The binder covers a patch of strands and adjoining loops on its target, a GNAT family acetyltransferase from Bacillota.

Target sequence: MEDNMESIHESKNKFYIGVNEDEPIGLLNYHIEKDNLVIEHVYVTKALRGQELGVKLVERAVTYARENKLKIISNCSYADKVLTENNVYQDVL

Starting minibinder, 94 residues: SELEEAQRAFRAMMRLLMRVLRGLLEKIEKAIKEGDVEEAEEAAREFARQHRATVEYFAEKDLLTPEERAEIAMSLMEMGARGEELGREIKKLQ

Co-folded model of the target and the binder:
Amino acid sequence: MEDNMESIHESKNKFYIGVNEDEPIGLLNYHIEKDNLVIEHVYVTKALRGQELGVKLVERAVTYARENKLKIISNCSYADKVLTENNVYQDVL
Amino acid sequence: SELEEAQRAFRAMMRLLMRVLRGLLEKIEKAIKEGDVEEAEEAAREFARQHRATVEYFAEKDLLTPEERAEIAMSLMEMGARGEELGREIKKLQ
Repeated sequence: MEDNMESIHESKNKFYIGVNEDEPIGLLNYHIEKDNLVIEHVYVTKALRGQELGVKLVERAVTYARENKLKIISNCSYADKVLTENNVYQDVL
Repeated sequence: SELEEAQRAFRAMMRLLMRVLRGLLEKIEKAIKEGDVEEAEEAAREFARQHRATVEYFAEKDLLTPEERAEIAMSLMEMGARGEELGREIKKLQ
């Protein structure tokens, strides 16, 4: 219940979960290319079963894209699956 | 309030980190039981890094009640000891 978007930290070209960016338990790397947020990689520690942290990281990127009027391009199969599995993200695709 | 929000965030992060630490210990134990030395060593290295980072984070802020702080400190110490014990078990497999 307490695992929300506020636990995700922003640093240059990444969103991460953990005590600092050098030792993340979850990480999403991206770059901005013109009007696109390009997701490069999503990492989640295998210590936590399921995909709850990965979905939260992708949703954080969606929030960022909406706030900055960007579209999302995914070079990461995991993120692509999350973004396309339901239609709530169509506004940034 | 800002204090209550900070306390809630800190508790949420600590709870998450403790879940990670427990999960890593379980992965080490499973890998040892299966004789998978490489997996055991990898999980043990991750545990050591995350345990140290969690202890440092725990020590950084005074946002818990004395009872909460004692309970978490005890748990971190117990997990640290278990990680060291498992590290010794891995060496016996080599």

Structures and outcomes here are computed rather than measured, with each effect drawn from comparing how a model rates the predicted interfaces. Each mutant is built on the best design so far, the baseline, and judged against it. All mutations are in the binder, whose first two helices face the target.

Leu16Val with Arg19Lys gives a large predicted loss. In the baseline, these helix 1 residues lie against target Ile25 and Leu48 respectively, and Arg19 forms a salt bridge with target Glu52. Both replacements are shorter and may fail to reach, but the mutant cannot be placed reliably, so its contacts are unknown.

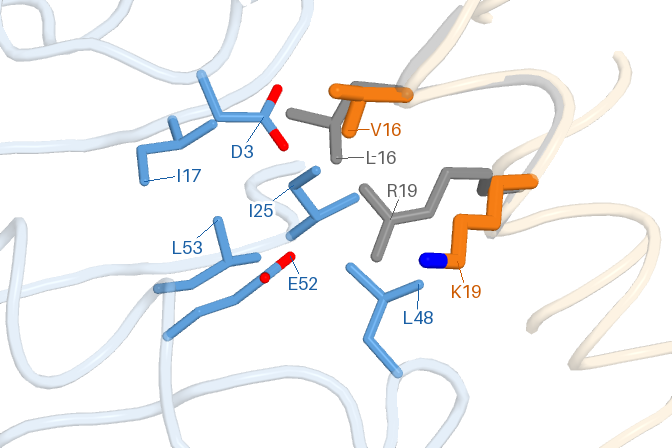
Leu16Val and Arg19Lys laid onto the baseline pose, with old side chains gray, new ones orange, and target residues including Ile25, Leu48 and Glu52 blue. Only one of the repeated predictions is pictured each time, with dashes for its possible hydrogen bonds; the text follows the consensus of the predictions, so the two can differ.

Arg52Lys leaves predicted affinity about the same. The helix 2 arginine pairs with target Glu23, whereas lysine keeps the charge but finds no lasting partner. That salt bridge seems to contribute little, and the baseline stays.

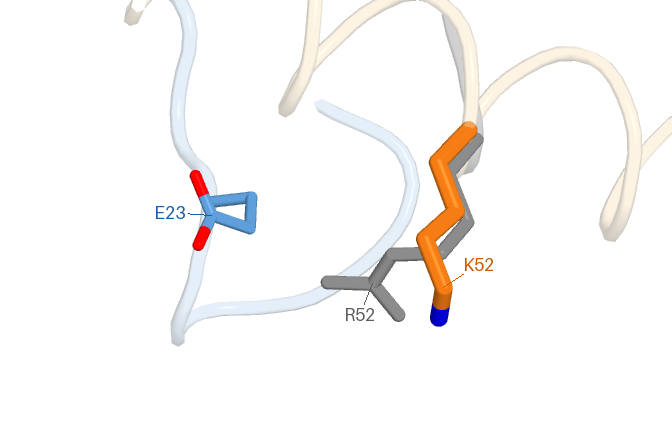
Arg52Lys beside target Glu23.

Lys27Leu comes out far ahead in the prediction. Both side chains reach from helix 1 to rest against Lys46 in a target loop. Leucine plausibly suits the hydrocarbon stem of that lysine while removing repulsion between positive charges. This mutant becomes the baseline.

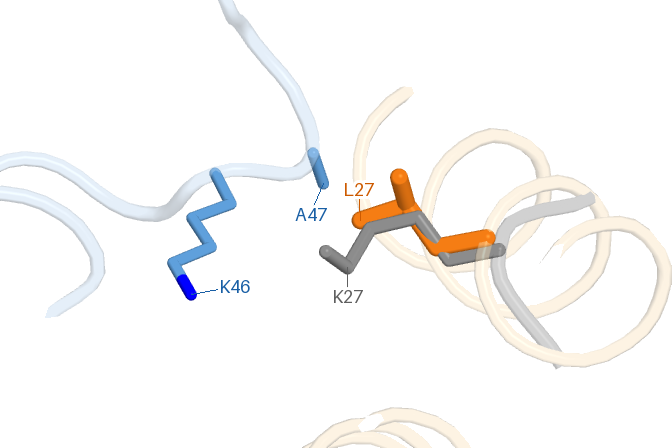
Lys27Leu with target Lys46 and Ala47.

Ala12Glu with Val20Phe is expected to hurt. Binder Glu12 picks up contacts that alanine lacks, touching target Met5 and hydrogen bonding to Glu6 and Ser7. Phe20 keeps valine's target neighbours, Ile25, Thr45 and Leu48, and adds Ala47. However, binder Leu16 leaves Ile25, and hydrogen bonds from binder Glu46 to target Thr45 and binder Gln50 to target Glu23 disappear. The ring may shift the binder, though neither mutation is isolated.

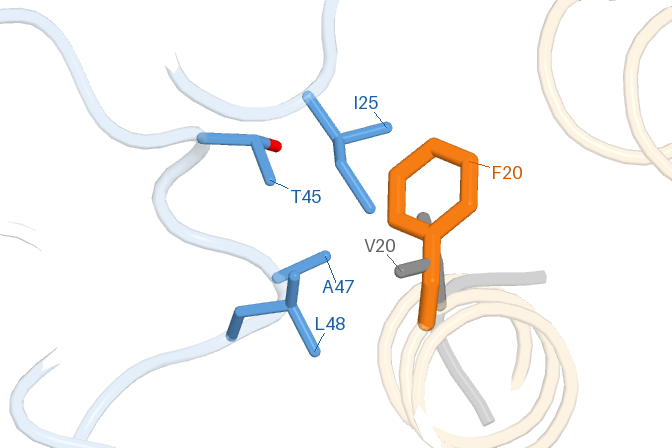
Val20Phe among target Ile25, Thr45, Ala47 and Leu48.

Pairing Val20Phe with Glu84Asp makes predicted affinity much lower. Phe20 again adds target Ala47, the same hydrogen bonds vanish, and binder Arg19 leaves target Leu48. New contacts with target Glu6, His9 and Ile17 do not compensate. Since position 84 on helix 3 is off the interface in both forms, the bulky ring is the likelier cause.

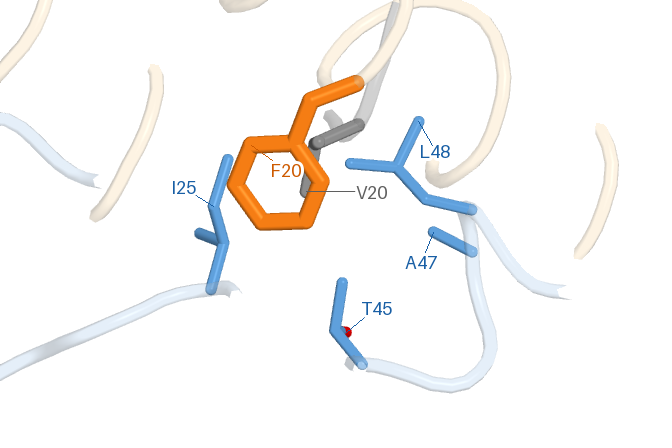
Val20Phe in this pairing, with target Ile25, Thr45, Ala47 and Leu48.

Arg15Ser is neutral in the prediction. Neither side chain holds a contact with the target from this helix 1 position. Binder Arg19 slips off target Leu48 at no apparent cost, and the baseline is unchanged.

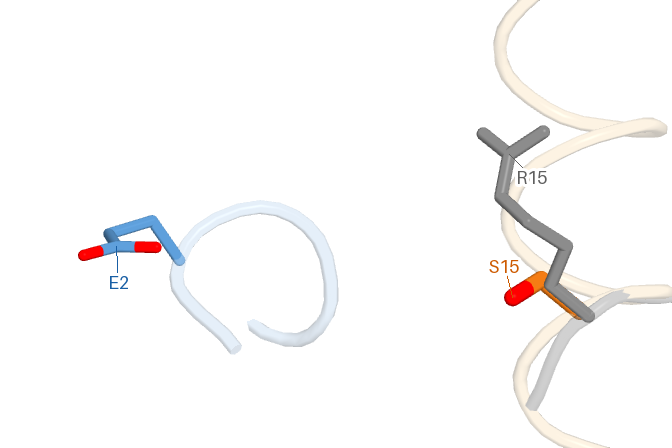
Arg15Ser shown with target Glu2.

Leu27Phe with Glu42Tyr falls far behind in the prediction. Phe27 keeps target Lys46 and adds Ala47, while position 42 on helix 2 goes from grazing Lys46 to grazing target Tyr43. The contacts do not explain so large a drop, and either aromatic ring could be responsible.

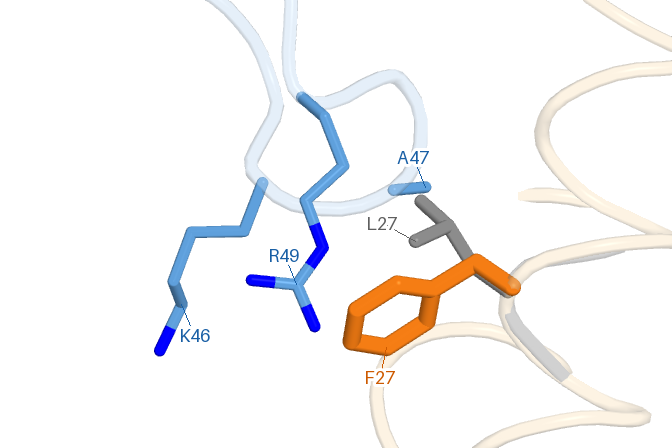
Leu27Phe near target Lys46, Ala47 and Arg49, with the old binder laid onto the new pose.

Leu17Met with Arg45Glu brings a predicted gain. On helix 1, methionine retains leucine's contact with target Val19 and also reaches Ile25. Binder Met13 now meets Val19 too, and binder Gln50 settles against target Glu23. Position 45 on helix 2 has no stable partner before or after, so fuller hydrophobic packing by the flexible methionine is a reasonable explanation, although the charge reversal may contribute. Both mutations enter the baseline.

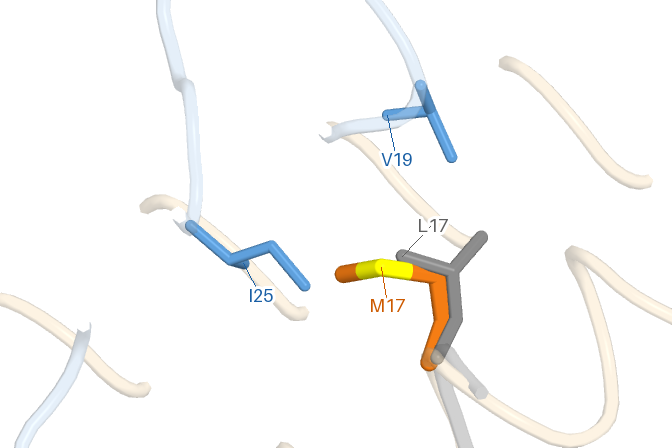
Leu17Met with target Val19 and Ile25.

With Leu27Met and Gly83Ala, predicted affinity hardly moves. Met27 keeps target Lys46 and adds Ala47, while position 83 on helix 3 remains off the interface. Methionine appears to be an adequate nonpolar substitute for leucine, but neither mutation is carried forward.

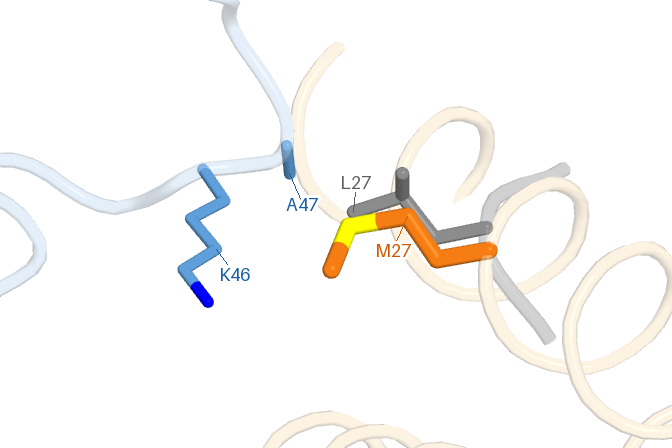
Leu27Met beside target Lys46 and Ala47.

Glu46Gln comes out level with the baseline in the prediction. The helix 2 glutamate hydrogen bonds to target Tyr43 and Thr45, and glutamine maintains no contact at all. Those bonds may be worth little more than the bonds to water they replace. The baseline keeps Glu46.

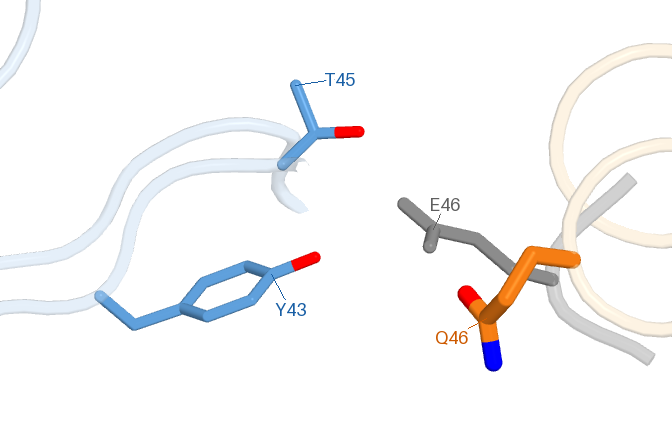
Glu46Gln with target Tyr43 and Thr45.

Leu16Asp with Gln50Tyr is expected to hurt badly. Binder position 16 trades its packing against target Ile25 for a hydrogen bond to Ser7. Tyr50 preserves glutamine's contacts with target Glu23, Pro24 and Ile25, except for the hydrogen bond to the Glu23 backbone. Either loss could matter, and a new salt bridge from binder Glu42 to target Lys46 does not offset them.

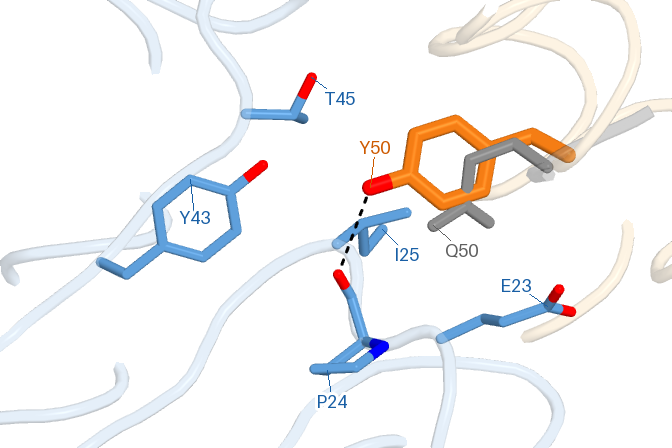
Gln50Tyr with target Glu23, Pro24, Ile25, Tyr43 and Thr45.

Ala12Lys with Tyr57Ser makes no clear difference to the prediction. Lys12 forms a salt bridge with target Glu6 where alanine has no partner, and Ser57 on helix 2 still touches target Val19, as tyrosine does. Both changes may be minor, or they may cancel. Neither is kept.

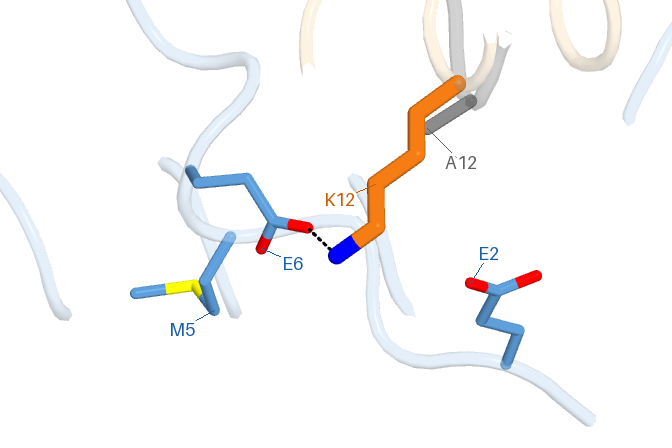
Ala12Lys near target Glu2, Met5 and Glu6.

For Met13Thr with Leu16Lys, the predicted loss is large. On helix 1, Met13 covers target Gly18 and Val19, while the shorter threonine only brushes Val19. Lys16 still reaches target Ile25 and adds Met5, but brings a charge to a nonpolar surface. Both changes plausibly weaken hydrophobic packing, in unknown proportions.

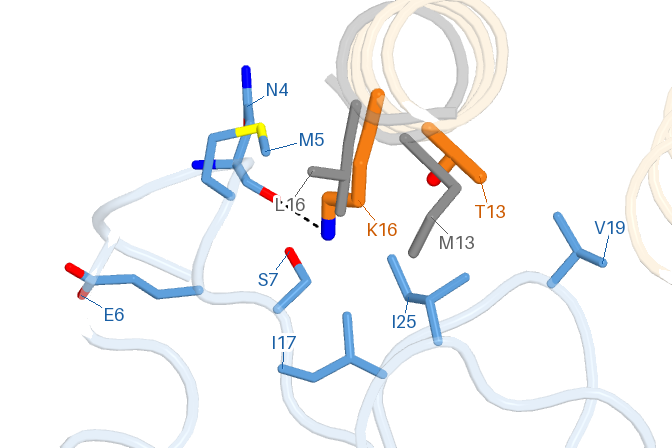
Leu16Lys and Met13Thr with target residues including Met5, Val19 and Ile25.

Leu16Asp alone makes predicted affinity far lower. Aspartate again leaves target Ile25 for a hydrogen bond to Ser7, while binder Gln50 loses its packing against target Glu23. A short, charged side chain seems a poor replacement for leucine against this hydrophobic strand residue. This mutation could by itself account for the earlier result with Gln50Tyr, whose own effect remains unknown.

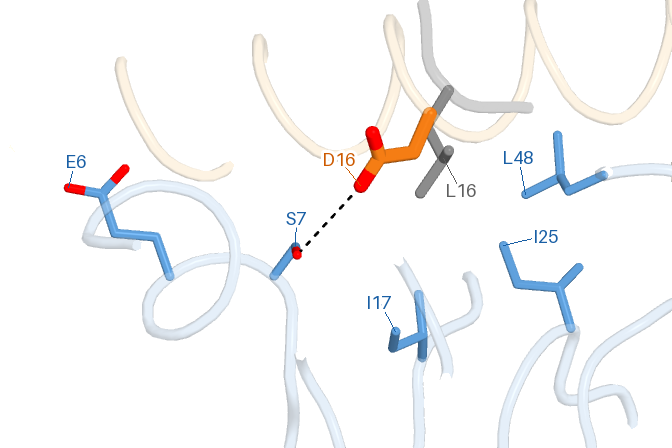
Leu16Asp with target Ser7, Ile17, Ile25 and Leu48.

Val20Trp with Arg49Glu ends up far behind in the prediction. In the baseline, Val20 nestles against target Ile25 and Leu48, and binder Arg49 lies along target Glu23. The mutant has no dependable modelled position. Tryptophan may be too large, as phenylalanine appears to be, and the new glutamate may repel Glu23.

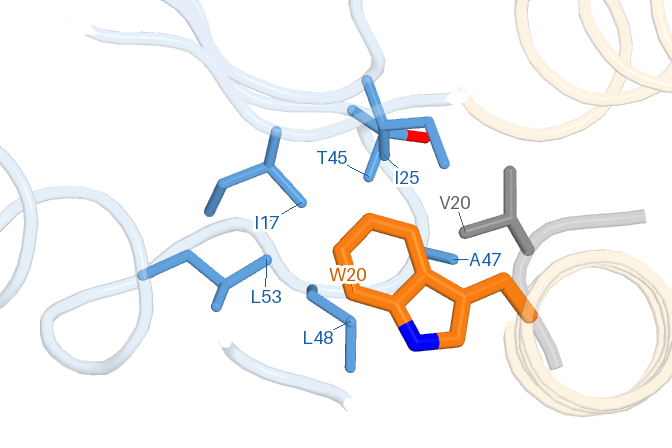
Val20Trp among target residues including Ile25, Thr45, Ala47 and Leu48.

Leu16His with Leu27Gln produces a large predicted loss. Binder position 16 moves from target Ile25 to Ile17, and position 27 from target Lys46 to Ala47. Binder Met17 also loses Ile25, and binder Glu46 its hydrogen bond to target Tyr43. Making both leucines more polar probably unsettles the packing, though their effects cannot be separated.

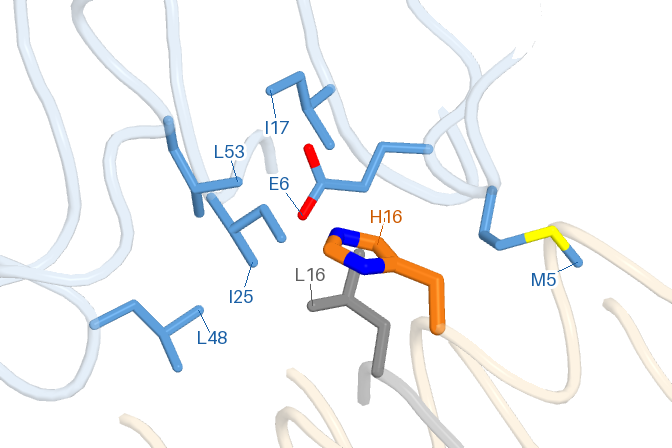
Leu16His with target residues including Ile17, Ile25 and Leu48.

The best design overall carries Leu17Met, Lys27Leu and Arg45Glu. It comes out far ahead of the start in the prediction, with a confidently modelled interface.

Final sequence: SELEEAQRAFRAMMRLMMRVLRGLLELIEKAIKEGDVEEAEEAAEEFARQHRATVEYFAEKDLLTPEERAEIAMSLMEMGARGEELGREIKKLQ

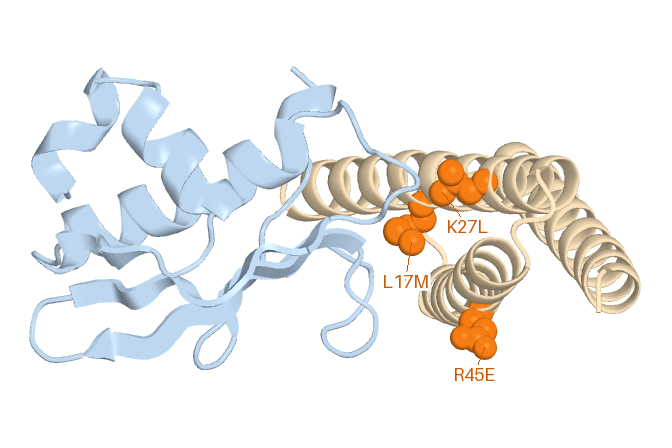
The final complex, with the target pale blue, the binder pale orange and side chains that differ from the start as orange spheres.

Against this target, the predictions favor a nonpolar face on binder helix 1. Met13, Leu16, Met17 and Val20 cover the patch formed by target Val19, Ile25 and Leu48, while binder Leu24 and Leu27 meet target Ala47 and Lys46. Single mutations give the clearest support to leucine at 16 and 27. Paired mutations suggest that methionine also serves at 27, that it suits 13 and 17, and that position 20 should stay compact.

Helix 2 supplies a more polar edge, with binder Gln50 bonding to the backbone of target Glu23 and Pro24, and binder Glu39 pairing with target Lys46. Neither is tested alone, while the polar contacts of binder Glu46 and Arg52 each appear dispensable. The predictions favor avoiding charged or polar residues at binder position 16, lysine at 27 and, on the evidence of paired mutations, aromatic bulk at 20 and possibly 27.